# Variants of an antibody Fv against an alphaproteobacterial rhodanese

Target rhodanese: MTKTIKEMLEEANTVVPVISPQDAFDLQKQGALIIDTREIEEVKKSGKVKGAYHIPRGLIEFQNKITNPNGIEDFSPENTIILYCAAGGRAALAGKALNDLGFNSVFNLGGFNDWTSANLPIEKED

Starting Fv, numbered sequentially along each chain: VH: QVQLVQSGAEVKKPGSSVKVSCKASGYTLTAYHMHWVRQAPGQGLEWIGVIDPRYGSTAYNQKFKGRATITADKSTSTAYMELSSLRSEDTAVYYCARPVLVPRHAVLVINVWGQGTLVTVSS VL: QIQLTQSPSSLSASVGDRVTITCSASSSVKNLYWYQQKPGKAPKAWIYKASYLVSGVPSRFSGSGSGTDYTLTISSLQPEDFATYYCQQEYNGPYTFGGGTKVEIK

A model of the two together, with the target as the first chain:
Amino acid sequence: MTKTIKEMLEEANTVVPVISPQDAFDLQKQGALIIDTREIEEVKKSGKVKGAYHIPRGLIEFQNKITNPNGIEDFSPENTIILYCAAGGRAALAGKALNDLGFNSVFNLGGFNDWTSANLPIEKED
Amino acid sequence: QVQLVQSGAEVKKPGSSVKVSCKASGYTLTAYHMHWVRQAPGQGLEWIGVIDPRYGSTAYNQKFKGRATITADKSTSTAYMELSSLRSEDTAVYYCARPVLVPRHAVLVINVWGQGTLVTVSS
Amino acid sequence: QIQLTQSPSSLSASVGDRVTITCSASSSVKNLYWYQQKPGKAPKAWIYKASYLVSGVPSRFSGSGSGTDYTLTISSLQPEDFATYYCQQEYNGPYTFGGGTKVEIK
Repeated sequence: MTKTIKEMLEEANTVVPVISPQDAFDLQKQGALIIDTREIEEVKKSGKVKGAYHIPRGLIEFQNKITNPNGIEDFSPENTIILYCAAGGRAALAGKALNDLGFNSVFNLGGFNDWTSANLPIEKED
Repeated sequence: QVQLVQSGAEVKKPGSSVKVSCKASGYTLTAYHMHWVRQAPGQGLEWIGVIDPRYGSTAYNQKFKGRATITADKSTSTAYMELSSLRSEDTAVYYCARPVLVPRHAVLVINVWGQGTLVTVSS
Repeated sequence: QIQLTQSPSSLSASVGDRVTITCSASSSVKNLYWYQQKPGKAPKAWIYKASYLVSGVPSRFSGSGSGTDYTLTISSLQPEDFATYYCQQEYNGPYTFGGGTKVEIK
């Protein structure tokens, strides 16, 4: 039995709540990790959320502290993880994968443009 | 002020449908999921389902799957719940509700409720 | 689907009494919430994550529990506390509410 992308996103919806960019910013100030799940060329073009880590969707399962002892320190199941991409779909699927791995506090903040439209800080490399 | 304002009370015959609206103000509709909960007279609370208004994706209590349809219209900041094939046991107050973040503990708590819409199903 | 069983379904108590309400889950839940509801009004969130009070909830309320067994306690009942209290679980599928516990004046 196959699933559509709509069905996959609906399943993710049952376990990964969406929050506003302002709520995500408030959680970040309290130690939550924001992750940009876009591809590197998207990040180079637009910049990313200030203070966010860049981990492409395809690497989410492999760079966290559950899976990788040398993984990113703050990317651990005790922390709150907030994901975004261009429109929120990759973030939803990545969030479901983290939930399946045992992360207890995972949010989807949607797309990068939601953040910039809220006039929240970004950073650019070079 | 964040507010959810619902449509008025309705009286319906068995077998018909009802569509309850929930207009959101004071925030961007797509920033949070929207839940629907009902309460029959003298009874407890019953979760119907939820929508992510950004994508239109939904999840339902199995009891209502096939009869309930939850939708959202971003251009009017309004969510809808439609219940078809009405029976007398569907007489209830229907609520829309959305979560509020408690940042200290990184948890969403459903705590913004519409005023409720009484739907009465009688012959 | 997780079922929540509240006990008692109703109780009568006097102002000043200590009141304890229980909520039992059919399997372990991750987050347990309590709501207060007065007649004719929408529910209000009261306790979240089993034990934390929503802003504005009086300190005479407390919550405890983990796994499958949870309690809400009112240390000294006040007139404004007469209401129906619901537990609610969330995570891993449909949200469910308990059947409610009505707290009435004796």

All structures and binding outcomes described here were computed, not measured.

## VH p.Asp52Asn/p.Tyr55Phe

The CDR-H2 mutant p.Asp52Asn/p.Tyr55Phe was predicted to boost binding and replaced the start as the incumbent, the design carried forward. VH Tyr55 had packed against target Ala87 and Gly88, hydrogen-bonding to the Ala87 backbone. Phe55 gave up that bond but extended the packing to Gly89. VH Asn52, like Asp52, only grazed target Asn13 and Val18. This comparison could not separate the replacements.

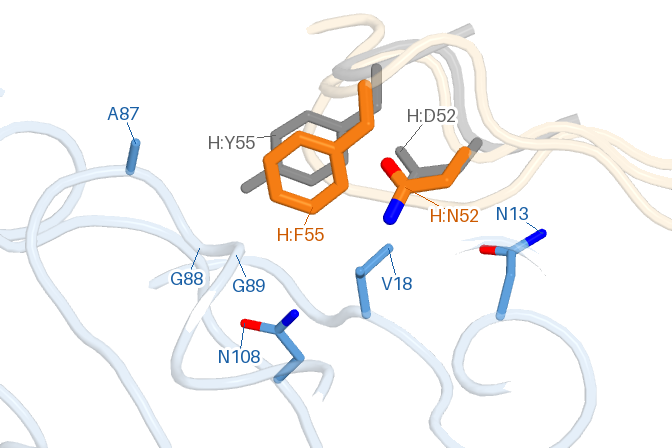
VH p.Asp52Asn/p.Tyr55Phe (old side chains gray, new orange) with target Asn13, Val18 and Ala87–Gly89 (blue). The close-ups each come from a single predicted structure, whose polar contacts are dashed; the text follows the consensus of the predictions, so the two can differ.

## VH p.Phe55Gln

With p.Phe55Gln, predicted binding was reduced. Glutamine hydrogen-bonded to the backbone of target Gly88 but lost the packing along Ala87–Gly89. This glycine-rich stretch probably suited a flat ring better than a flexible amide.

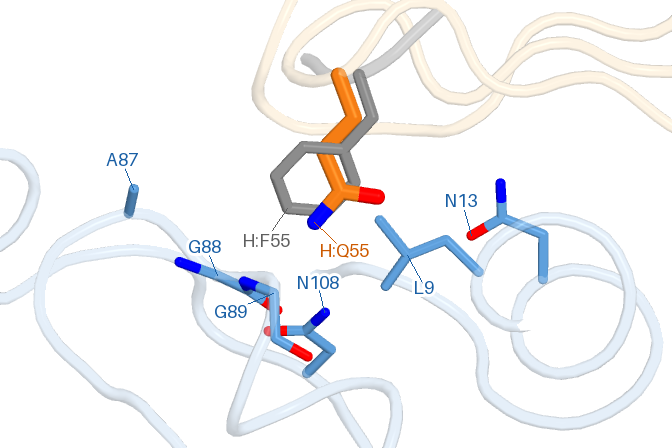
VH p.Phe55Gln with target Leu9, Asn13 and Ala87–Gly89.

## VH p.Ala31Ser/p.His33Tyr

The CDR-H1 mutant p.Ala31Ser/p.His33Tyr ranked lower than the incumbent. VH Ser31 lay against target Ser20, as alanine had. VH Tyr33 kept histidine's contacts with target Asn13 and Val18, adding packing against Pro17 and hydrogen bonds to the Asn13 and Val16 backbones. These gains did not explain the decline.

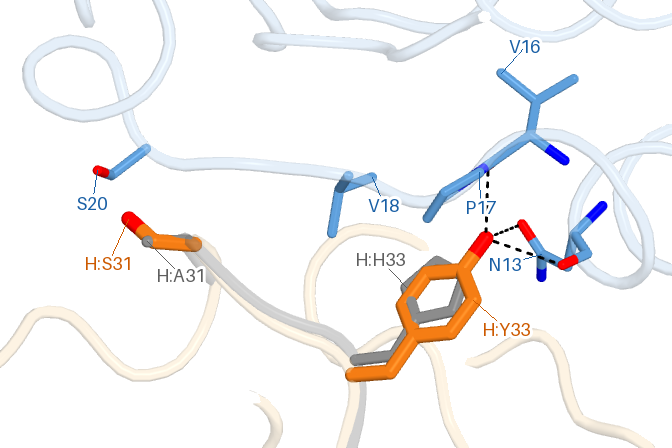
VH p.Ala31Ser/p.His33Tyr with target Asn13, Val16–Val18 and Ser20.

## VH p.Phe55Tyr

The reversion p.Phe55Tyr was predicted to diminish binding greatly. Tyrosine hydrogen-bonded to the backbone of target Ala87–Gly89 but did not retain the packing against Ala87. Stripping water from its hydroxyl may have cost more than the bonds repaid. With VH Asn52 present, phenylalanine was clearly preferred.

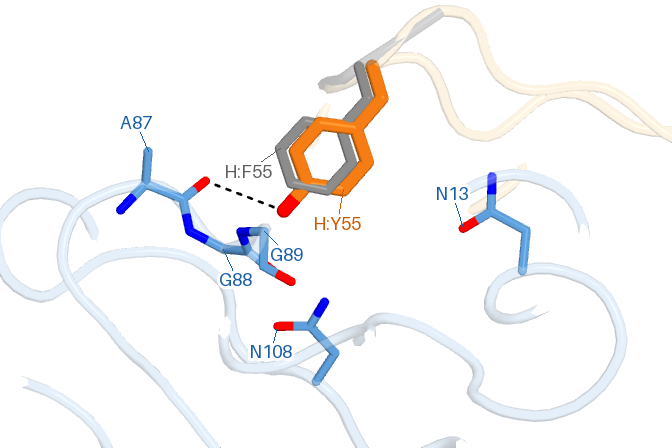
VH p.Phe55Tyr with target Asn13 and Ala87–Gly89.

## VH p.Tyr32His/p.Leu101Gly

By the model, p.Tyr32His/p.Leu101Gly was far less likely to bind, and it could not be placed reliably on the target. In the incumbent, VH Tyr32 (CDR-H1) had rested on target Ile19 and Ser20 and hydrogen-bonded to Ser20 and Asp23, while VH Leu101 (CDR-H3) covered target Asp23 and Leu27. Shrinking either side chain, or both, may have left this patch unsupported.

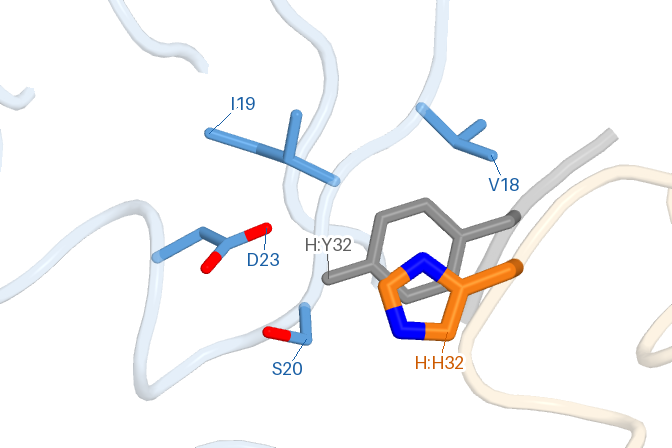
VH p.Tyr32His, laid onto the incumbent's pose, with target Val18–Ser20 and Asp23.

## VH p.Arg104Asn

The CDR-H3 replacement p.Arg104Asn ranked lower. Both side chains only brushed target Gln30, so their direct contacts left the result unexplained.

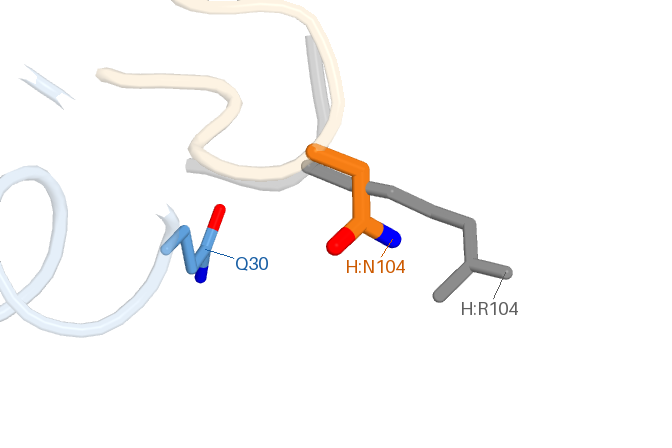
VH p.Arg104Asn with target Gln30.

## VH p.Ala31Ser

On its own, p.Ala31Ser improved predicted binding and entered the incumbent. Serine preserved the packing against target Ser20, and a small polar group perhaps suited this polar neighbor. The result implicated VH Tyr33 in the earlier paired mutant's decline. A contact between VH Ser57 and target Leu9 vanished here, as in several lower-ranked mutants, so its loss was a poor guide to outcome.

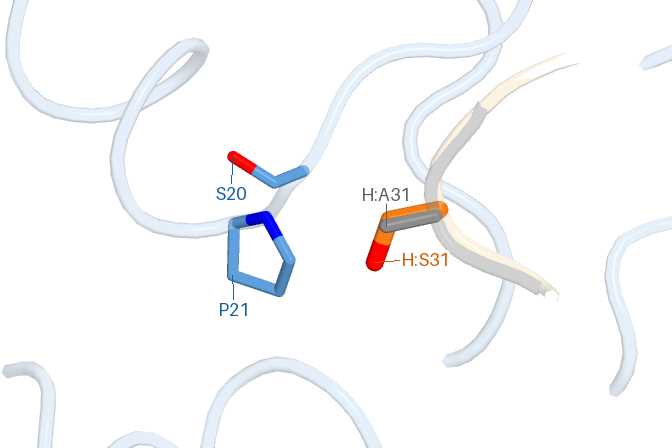
VH p.Ala31Ser with target Ser20 and Pro21.

## VH p.Asn52Val/p.Leu108Arg

Predicted binding was sharply reduced by p.Asn52Val/p.Leu108Arg. In this incumbent, VH Asn52 hydrogen-bonded to target Asn13, whereas valine leaned on Thr14. In CDR-H3, VH Leu108 had nestled among target Pro17, Ile19 and Phe107. Arginine lost Ile19 and brought charge to a hydrophobic patch. VH Tyr32 also parted from target Ser20. Either replacement could have been responsible.

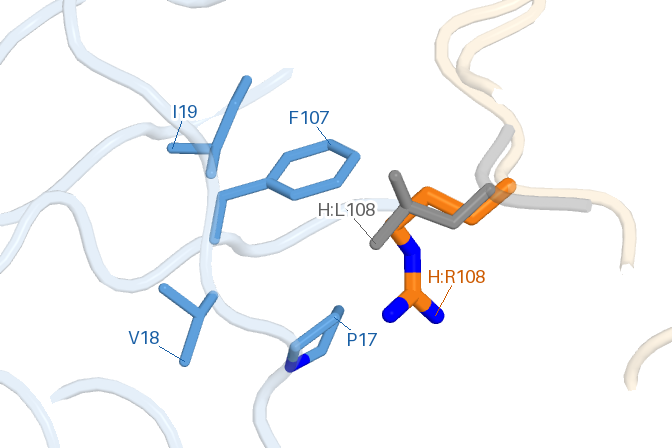
VH p.Leu108Arg with target Pro17–Ile19 and Phe107.

## VH p.Arg54Trp

The CDR-H2 replacement p.Arg54Trp was predicted to diminish binding. Tryptophan retained a hydrogen bond to the backbone of target Ala87 and packed against Ala87 and Asp114, but arginine's salt bridge to Asp114 was gone. Aromatic bulk apparently could not substitute for complementary charge.

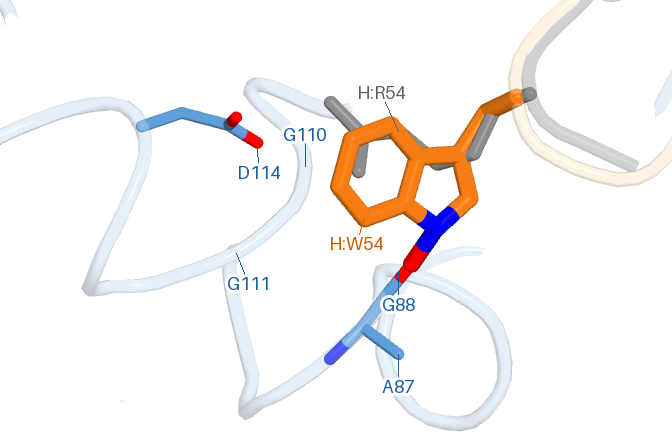
VH p.Arg54Trp with target Ala87, Gly88 and Asp114.

## VH p.Ala106Leu

The CDR-H3 mutant p.Ala106Leu ranked far lower and yielded no dependable bound structure. VH Ala106 had sat against target Thr80 and Phe107, where there may have been too little room for a longer, branched side chain.

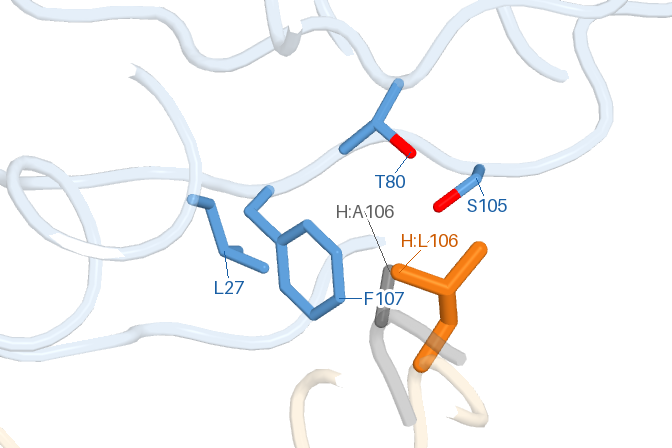
VH p.Ala106Leu with target Leu27, Thr80, Ser105 and Phe107.

## VL p.Pro94Ile

The CDR-L3 mutant p.Pro94Ile was more likely to bind, by the model, and became the incumbent. Neither residue made lasting contact with the target, suggesting an indirect effect, perhaps through loop shape. VH His33 and Asn52 now hydrogen-bonded to the backbone of target Asn13, with Asn52 giving up its previous bond to that residue. VH His33 shifted its packing from target Asn13 to Thr14, and VH Phe55 left target Gly89.

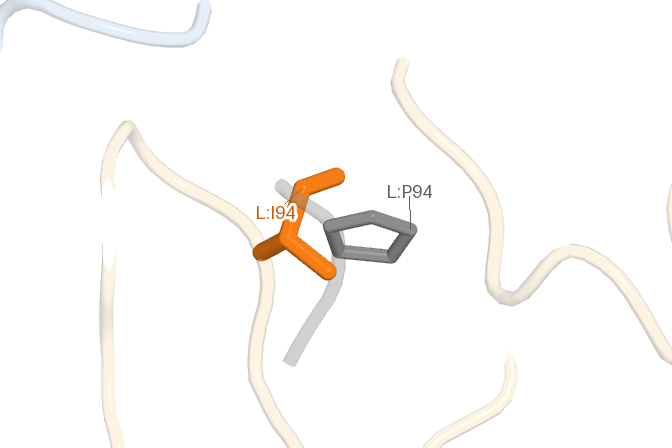
VL p.Pro94Ile, with no target residue near enough to draw.

## VH p.Ala106Pro

Predicted binding was essentially unchanged by p.Ala106Pro, and the incumbent stayed. Proline exchanged alanine's contact with target Thr80 for Leu27 and Phe107. Its compact ring seemingly fitted where leucine had not.

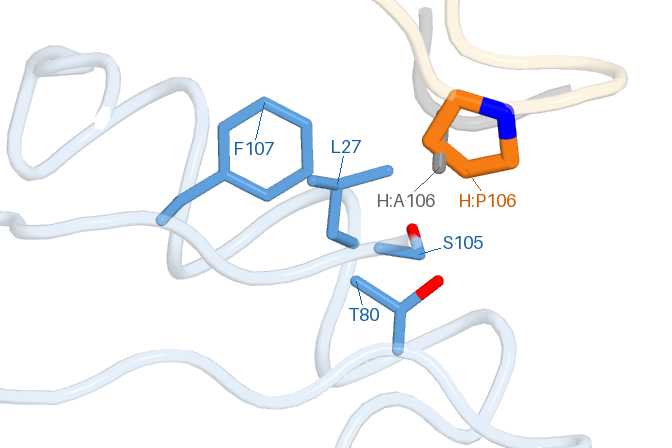
VH p.Ala106Pro with target Leu27, Thr80, Ser105 and Phe107.

## VH p.Thr58Pro/p.Leu108Asp

Together, p.Thr58Pro/p.Leu108Asp greatly reduced predicted binding. VH Asp108 only skimmed the hydrophobic patch that leucine had occupied, and VH Tyr32 again lost target Ser20. VH position 58, in CDR-H2, remained marginal to the interface near target Thr14. Charge at VH position 108 was a plausible cause, although backbone strain from proline could not be excluded.

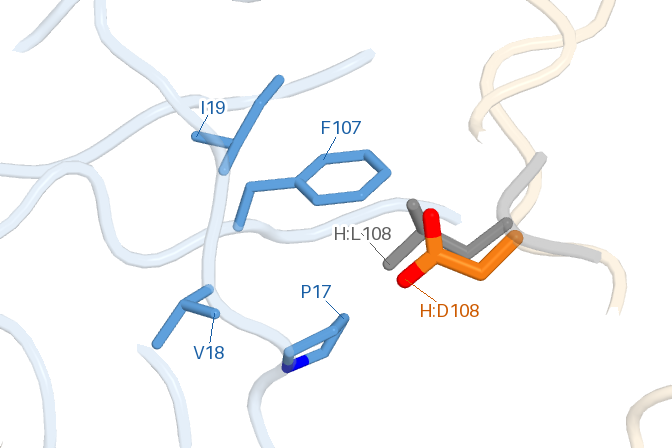
VH p.Leu108Asp with target Pro17–Ile19 and Phe107.

## VH p.Ser31Val

The p.Ser31Val mutant ranked lower. Valine still touched target Ser20, but the incumbent's main-chain hydrogen bond between VH Ser31 and target Ile19 disappeared. The branched side chain may have held the backbones apart.

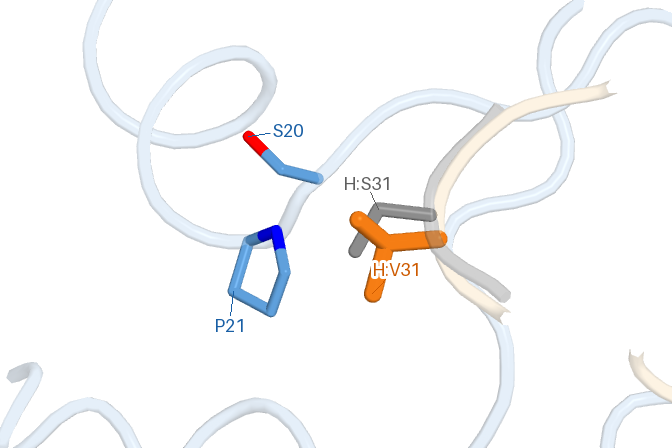
VH p.Ser31Val with target Ser20 and Pro21.

## VH p.Ala31Ser/p.Asp52Asn/p.Tyr55Phe with VL p.Pro94Ile

This combination was the best overall, ranking far higher than the start, and its interface was predicted with confidence.

Final Fv: VH: QVQLVQSGAEVKKPGSSVKVSCKASGYTLTSYHMHWVRQAPGQGLEWIGVINPRFGSTAYNQKFKGRATITADKSTSTAYMELSSLRSEDTAVYYCARPVLVPRHAVLVINVWGQGTLVTVSS VL: QIQLTQSPSSLSASVGDRVTITCSASSSVKNLYWYQQKPGKAPKAWIYKASYLVSGVPSRFSGSGSGTDYTLTISSLQPEDFATYYCQQEYNGIYTFGGGTKVEIK

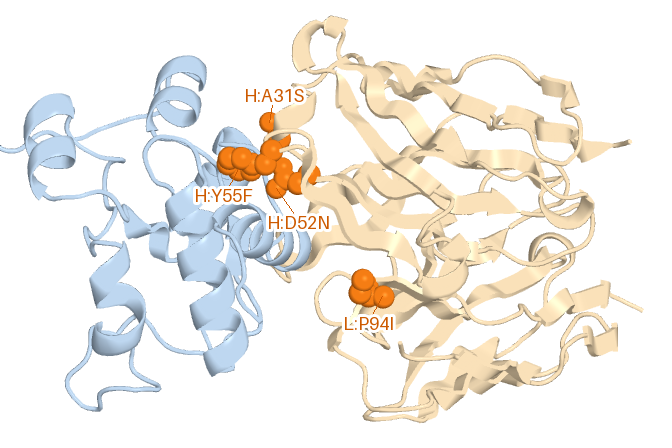
The final complex, with the target pale blue, the Fv pale orange and the replaced side chains as orange spheres.

The predictions favored an interface carried mainly by VH. Its nonpolar anchors were VH Leu108 on target Pro17, Ile19 and Phe107, VH Leu101 by target Leu27, and VH Phe55 over target Asn13 and Gly88. Positively charged VH Arg54 paired with target Asp114. Hydrogen bonds joined VH Tyr32 to target Ser20 and Asp23, and VH His33 and Asn52 to target Asn13. Compact residues were preferred at VH positions 31 (serine) and 106 (alanine or proline), and isoleucine outranked proline at VL position 94.

Within VH, the predictions disfavored tyrosine or glutamine at 55, tryptophan at 54, valine at 31, asparagine at 104 and leucine at 106. Paired mutants also cautioned against charge at 108, tyrosine at 33, and shrinking 32 and 101 together. Extra hydrogen bonds alone did not ensure a higher rank.